# A minibinder against a DUF402 protein

The starting design is a 66-residue minibinder that lays its first strand alongside a strand of the target, a DUF402 domain-containing protein from Microlunatus soli. Backbone hydrogen bonds join the two strands, and the binder's second helix rests beside them. All structures and binding changes here are computed predictions, not laboratory measurements.

Target: MPEPEPEIGTVVSLQLRKWDGTPHRQLTTTYLGSDDYGRWVGHTSLLATDEPNVATGRRHVMLIPHAGLFLAHFNEPPSRNSIYADITTTPEFGQGDDGWVVATVDMDLDVVRTIDGRTWIEDQDEFAEHTSSLGYPADLVTSSRAAATRLLAAVREEAEPFASTWPRWIKQLIV

Starting design: MSRRRRLPTPLHVYAPGAGEPALVAVIRDAGDLEAAIERLEGRPDAPRFEAVLALMREILAEMRAQ

The predicted pose of the binder on its target:
Amino acid sequence: MPEPEPEIGTVVSLQLRKWDGTPHRQLTTTYLGSDDYGRWVGHTSLLATDEPNVATGRRHVMLIPHAGLFLAHFNEPPSRNSIYADITTTPEFGQGDDGWVVATVDMDLDVVRTIDGRTWIEDQDEFAEHTSSLGYPADLVTSSRAAATRLLAAVREEAEPFASTWPRWIKQLIV
Amino acid sequence: MSRRRRLPTPLHVYAPGAGEPALVAVIRDAGDLEAAIERLEGRPDAPRFEAVLALMREILAEMRAQ
């Protein structure tokens, strides 16, 4: 029987695709554990900028919710966006042939919060275009918009895990 | 001879891109790091990665000192 939860430190591959099946984003992460909100994974990054003497190293965690149509990324300062959440189909977490995987479909809509607190839904025009060009079912369109609206409100209101929970998960990462 | 060590947490390297930053390397161990450094140094836009390369070299040196 597959294990219901990986051990802390297990590699987890995040695999987002578009509705037509084309790859959108793949990330290699480390499993950090779970809480009442969901499963948490993390990674670190180095980002080159247009100023060659400037680079940042930062820690990132992602929530794979127990319930919800999103994947939420959380980035420590000085990242411009503290929260970046993809509206998705239901994330599927499990063991595949090559290890643990989170797989889902990116529905274009994103909920974004900057470090200065501005919060909005991004890419609404892309979502509208893809509804036609990729043929999103009507119920998926309705649920994706509803998920974006609910998530936007939760982030704006600083409901957990969007306030103090995610920084505690950041501290689990070893740099 | 020491074995190459894995990083405790995977490291993703990004470059500026049209719109969103572009992922240019995923690093899980010292071998990946060496390969990524060589690849970035060989790019026509290598000067954009000056600070990133400096950090990557420091990490690699730390991994080799263990």
């Amino acid at each position: 029987m597959p294990e219901p939860e990986p051990e802390i430190g297990t590699v987890v591959s995040l695999q987002l695709r578009k509705w037509d099946g084309t790859p959108h984003r793949q990330l290699t992460t480390t499993y950090l554990g779970s809480d009442d909100y969901g499963r948490w994974v993390g990674h670190t990054s180095l980002l080159a900028t247009d100023e060659p003497n400037v680079a940042t190293g930062r820690r990132h965690v992602m929530l794979i919710p127990h319930a919800g149509l999103f994947l939420a990324h959380f980035n420590e300062p000085p990242s411009r966006n503290s929260i970046y959440a993809d509206i998705t189909t239901t994330p599927e977490f499990g063991q595949g042939d090559d290890g643990w995987v989170v797989a889902t479909v990116d529905m274009d809509l994103d909920v974004v919060r900057t470090i200065d607190g501005r919060t909005w839904i991004e890419d609404q025009d892309e979502f509208a275009e893809h509804t036609s060009s990729l043929g999103y079912p009507a119920d998926l369109v309705t649920s994706s918009r509803a998920a974006a609206t609910r998530l936007l409100a939760a982030v704006r209101e600083e409901a957990e895990p969007f306030a103090s929970t995610w920084p505690r998960w950041i501290k689990q990462l070893i740099v | 001879m020491s074995r190459r060590r894995r990083l405790p947490t995977p490291l993703h390297v990004y470059a500026p891109g049209a719109g969103e930053p572009a992922l240019v390397a995923v690093i899980r161990d010292a071998g990946d790091l060496e390969a990524a450094i060589e690849r970035l140094e060989g790019r026509p836009d290598a000067p954009r990665f000056e600070a990133v390369l400096a950090l990557m070299r420091e990490i690699l040196a730390e991994m080799r000192a263990q």

Each mutant is made from the current lead, the best design so far, and every mutation is in the binder.

## The second helix and an outlying loop

What happens with Tyr14Leu and Val52Tyr, where strand residue Tyr14 lies against target Ser45 and Leu47, and helix residue Val52 against target Leu46 and Ala48?

The mutant is predicted to bind worse than the start, and its position on the target is uncertain. Losing the strand's ring or crowding the helix could each be responsible.

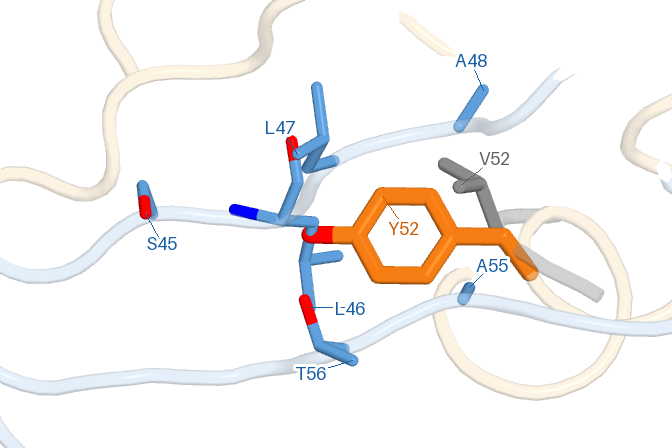
Val52Tyr near target Leu46, Leu47 and Ala48, with the old side chain gray, the new one orange and target residues blue. Each close-up shows one of several predicted models, with close polar atoms joined by dashes; the text counts only contacts that most of the models share.

How do Pro47Tyr and Phe49Arg fare in the second helix, where Pro47 grazes target Pro52 and Phe49 rests on target Ala48?

Predicted binding is worse, and no reliable pose emerges. A charged arginine may suit the nonpolar alanine poorly, though removing the proline could also matter.

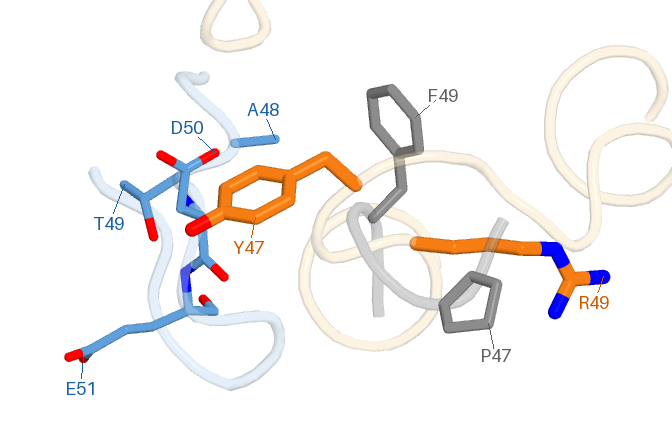
Pro47Tyr and Phe49Arg beside target Ala48 through Glu51.

Does Glu20Tyr matter, at a loop position with no lasting target contact?

It does: the mutant is predicted to bind worse and cannot be placed with confidence. The contacts do not explain why.

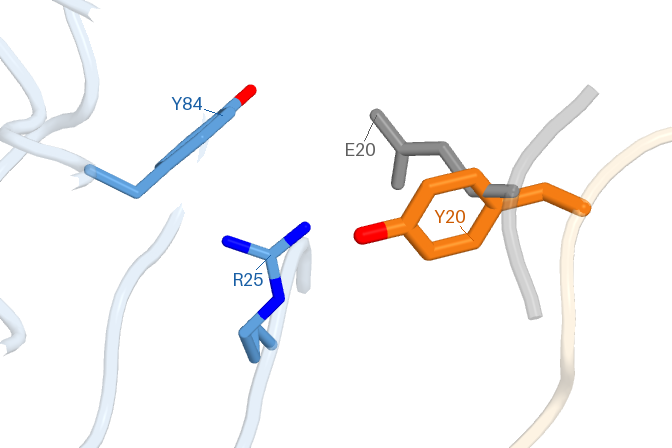
Glu20Tyr with target Arg25 and Tyr84.

## The strands and neighboring loops

What comes of His12Val and Arg28Gln, given that strand residue His12 touches target Leu27, Thr28, His43 and Ser45, while loop residue Arg28 only brushes target Thr28?

Modelled binding worsens, with no dependable placement. Valine probably covers less of this patch, and it cannot replace histidine's hydrogen bond to the target Thr28 backbone, but neither mutation is tested alone.

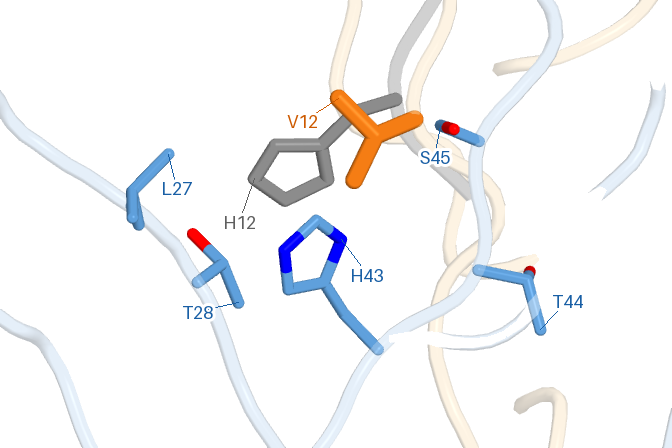
His12Val among target Leu27, Thr28, His43 and Ser45.

What if Leu11Gln, at a strand position touching target Thr44, Ser45 and Leu46, accompanies Glu20Gln in the outlying loop?

This pair is predicted to bind worse, and its pose is unresolved. Polar glutamine may be a poor substitute for leucine against target Leu46, although the loop mutation could contribute.

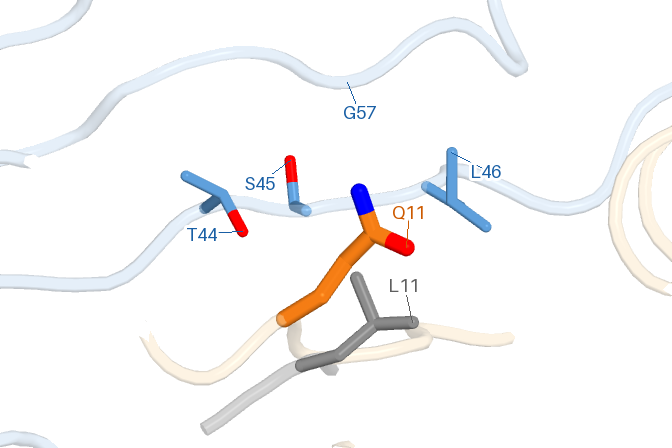
Leu11Gln opposite target Thr44, Ser45 and Leu46.

And what about Glu20Gln with second-strand Leu23Asp, when neither original residue keeps steady contact with the target?

Binding is again predicted to be worse, without a clear pose, so the start remains the current lead. Aspartate is generally unfavorable in strands and might unsettle the binder's fold.

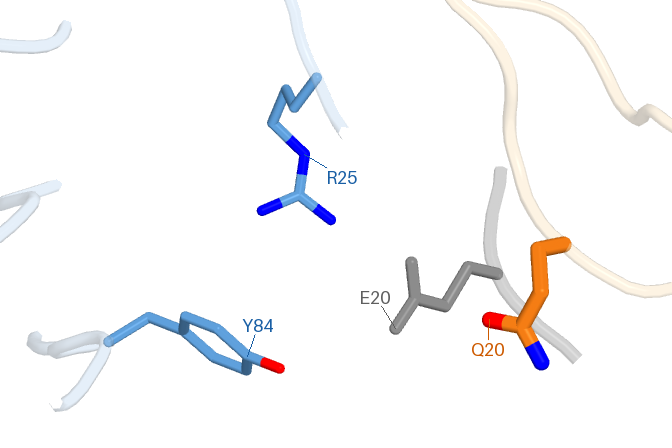
Glu20Gln with target Arg25 and Tyr84.

## Along the second helix

How does the design respond to Phe49Leu and Leu55Gln, which replace side chains resting on target Ala48 and Leu46, respectively?

It is predicted to bind far better, and this mutant becomes the current lead. Leu49 only skims target Ala48, while Gln55 still meets target Leu46. Elsewhere, binder His12 gains a hydrogen bond to the target Thr44 backbone, binder Tyr14 gains one to target His43, and binder Ile59 reaches target Arg58. Binder Thr9 and Pro10 lose some packing. The helix may settle more comfortably beside the paired strands, but neither mutation can be credited separately.

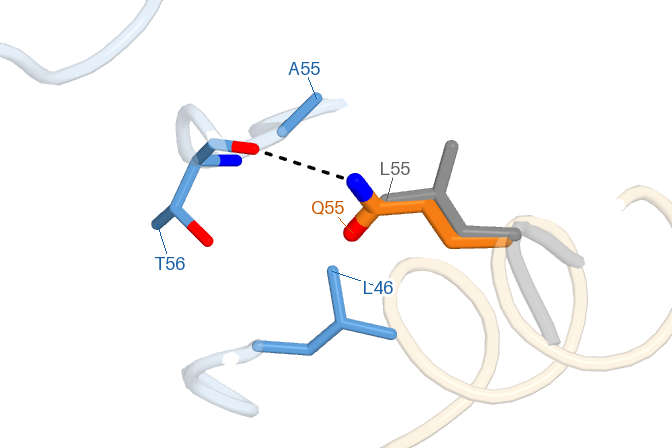
Leu55Gln near target Leu46, Ala55 and Thr56.

What does Glu62Arg do near the end of this helix, where the glutamate has no regular target partner?

Predicted binding becomes far worse. Arg62 just reaches target Val175. Although the binder's strand gains some packing, its Pro10 loses a backbone hydrogen bond to target Thr44, and binder Ile59 leaves target Arg58. Repulsion between the new positive charge and that target arginine is one possible cause.

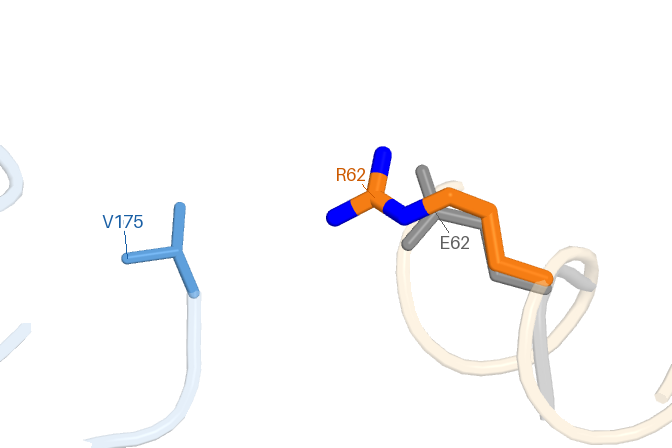
Glu62Arg with target Val175.

## The paired strand

What follows from Pro10Phe and Tyr14Phe, when Pro10's backbone bonds to target Thr44, and Tyr14 hydrogen-bonds to target His43 while touching target Ser45 and Leu47?

The mutant is predicted to bind far worse and has no trustworthy pose. Phenylalanine lacks the hydroxyl for the histidine bond, and replacing proline loosens the backbone while adding bulk. Either could be costly.

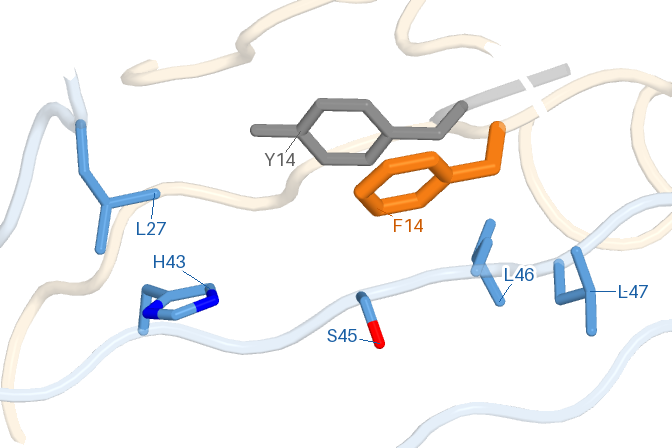
Tyr14Phe beside target His43, Ser45 and Leu47.

What about Leu11Asp and Pro16Ile, where Leu11 lies along target Thr44 through Leu46 and loop residue Pro16 meets target Ala48?

Far worse binding is predicted, with the binder's placement left in doubt. Burying a charge against target Leu46 is a plausible penalty, though the lost proline may share the blame.

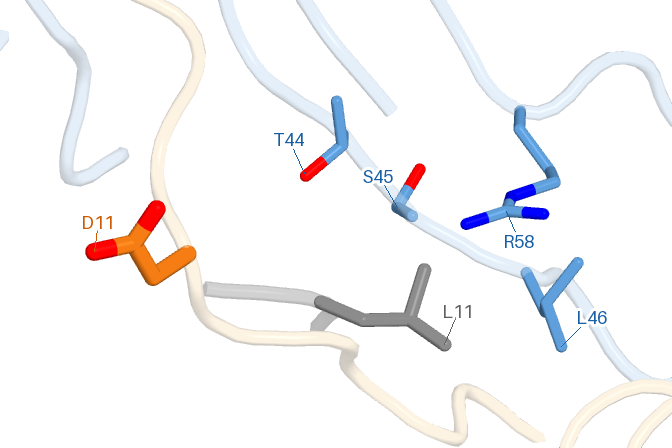
Leu11Asp with target Thr44, Ser45, Leu46 and Arg58.

How does His12Tyr fare, replacing a ring that touches target His43 and Ser45 and hydrogen-bonds to the target Thr44 backbone?

This mutant is predicted to bind better and takes over as the current lead. Tyr12 keeps the packing and the backbone pairing with target Thr44 and Leu46, and also reaches target Thr28. The larger ring probably fills the patch more fully, outweighing the loss of hydrogen bonds to target Thr44 from the old side chain and from binder Pro10.

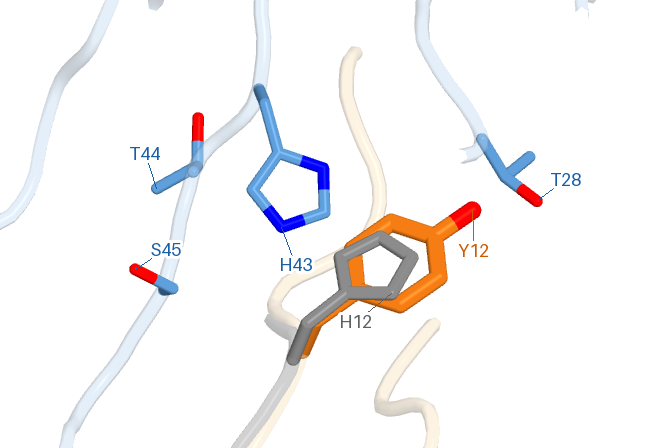
His12Tyr among target Thr28, His43, Thr44 and Ser45.

What happens with Pro10Thr and Tyr12Ser, now that Pro10 lightly touches target Thr44 and Tyr12 covers target Thr28, His43 and Ser45?

Computed binding is far worse, and no convincing complex appears. Serine probably leaves the ring's patch uncovered, although the proline change cannot be separated from it.

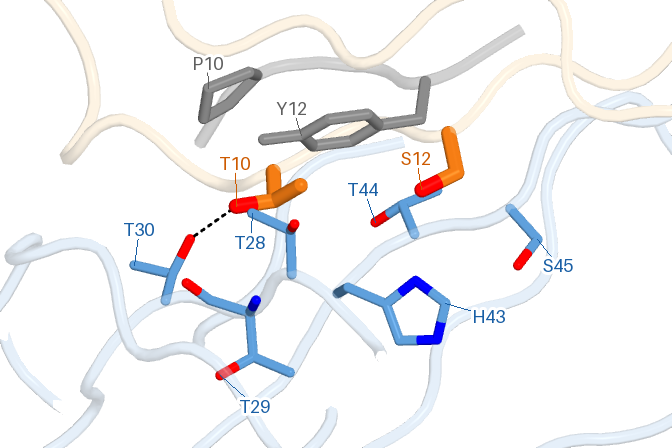
Pro10Thr and Tyr12Ser facing target Thr28 through Thr30 and His43 through Ser45.

## The N-terminal loop, strand and helices

What is the effect of Arg6Ile in the N-terminal loop and Gly42Ala in the first helix, where neither original residue consistently meets the target?

The prediction is better binding, and both mutations join the current lead. The binder shifts: its Ile6 replaces its Pro8 against target Ile174, its Leu7 meets target Ile8 and Thr30, and its Pro8 meets target Gly9. Binder Tyr14 loses its hydrogen bond to target His43. The loop's new hydrophobic contacts may explain the gain, but Ala42, still off the interface, could help by steadying its helix.

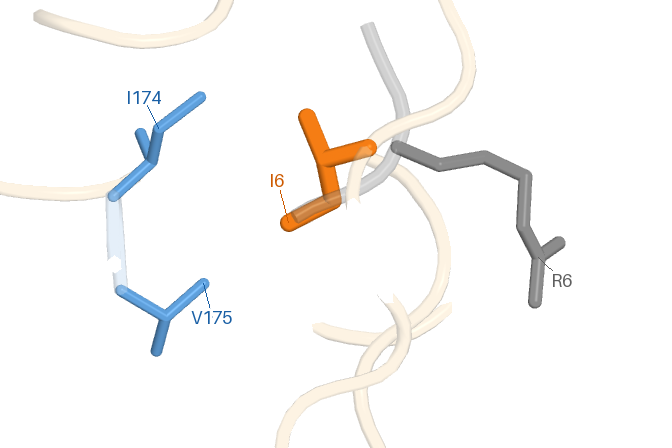
Arg6Ile beside target Ile174 and Val175.

How do Tyr12Glu and Gln55Arg fare, with Tyr12 now touching target Leu27, His43 and Ser45 and bonding to the target Thr28 backbone, and Gln55 resting on target Leu46?

Together they are predicted to make binding far worse. Glu12 retains backbone pairing but packs only against target Ser45. Arg55 keeps target Leu46 and adds packing and a hydrogen bond with target Val175. The pose moves, and binder Ile6 and Leu7 lose earlier contacts as the loop finds others. The new interactions seemingly cannot make up for the missing ring, though either mutation may drive the shift.

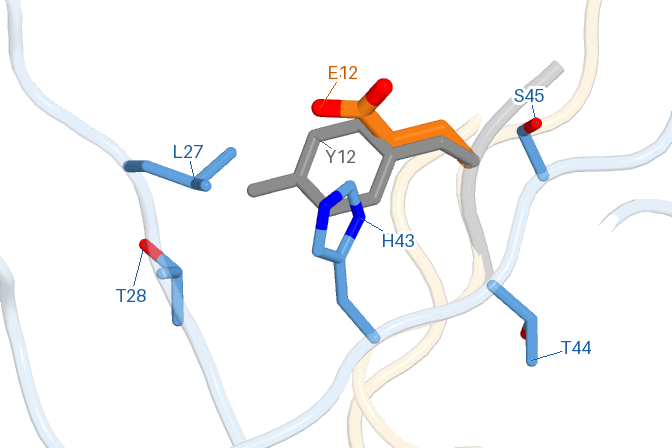
Tyr12Glu among target Leu27, Thr28, His43 and Ser45.

Does Ile59Leu make a difference at a second-helix position touching target Arg58 and Val175?

Predicted binding is about the same, so the current lead keeps isoleucine. Leu59 holds target Arg58 but releases target Val175, which binder Ile6 picks up, perhaps balancing the loss.

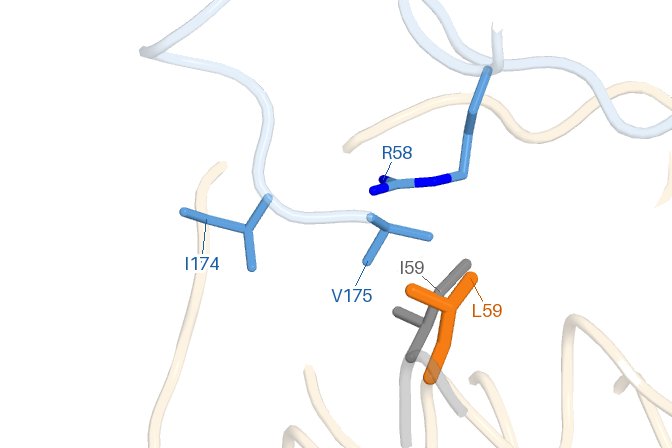
Ile59Leu near target Arg58, Ile174 and Val175.

What results from Leu11Ile and Glu62Arg, where Leu11 sits against target Thr44 and Leu46, and Glu62 now grazes target Arg58?

The mutant is predicted to bind far worse. Ile11 keeps the same partners, and Arg62 has no steady one. Binder Gln55 gains a hydrogen bond to the target Leu47 backbone, but binder Ile59 again loses target Arg58. Glu62Arg is the likelier cause, given its earlier effect alone.

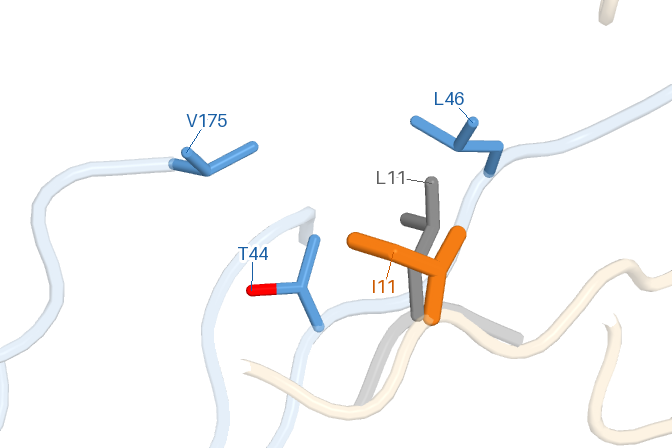
Leu11Ile with target Thr44, Leu46 and Val175.

## The whole interface

The best design carries Arg6Ile, His12Tyr, Gly42Ala, Phe49Leu and Leu55Gln. It is predicted to bind far better than the start, with a confidently modelled interface.

Its sequence: MSRRRILPTPLYVYAPGAGEPALVAVIRDAGDLEAAIERLEARPDAPRLEAVLAQMREILAEMRAQ

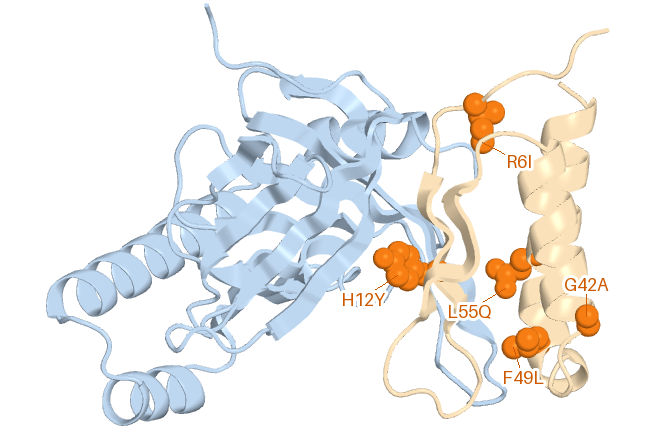
The final complex, with the target pale blue, the binder pale orange and side chains that differ from the start as orange spheres.

The predictions favor a binder strand whose positions 10, 12 and 14 pair through the backbone with target Thr44, Leu46 and Ala48. The clearest side-chain preference on it is tyrosine at 12, spread over target Leu27, His43 and Ser45. Proline at 10, leucine at 11 and tyrosine at 14 appear worth keeping, though they are changed only in double mutants.

Around that strand, the predictions favor hydrophobic binder residues at 6 and 7 against target Ile174 and Ile8. In the second helix they favor Val52 against target Leu46 through Ala48, the Leu49 and Gln55 combination, and isoleucine or leucine at 59 against target Arg58. They disfavor arginine at binder position 62, tyrosine at 20 and, on the evidence of paired mutations, polar or charged residues at 11 and small or acidic ones at 12.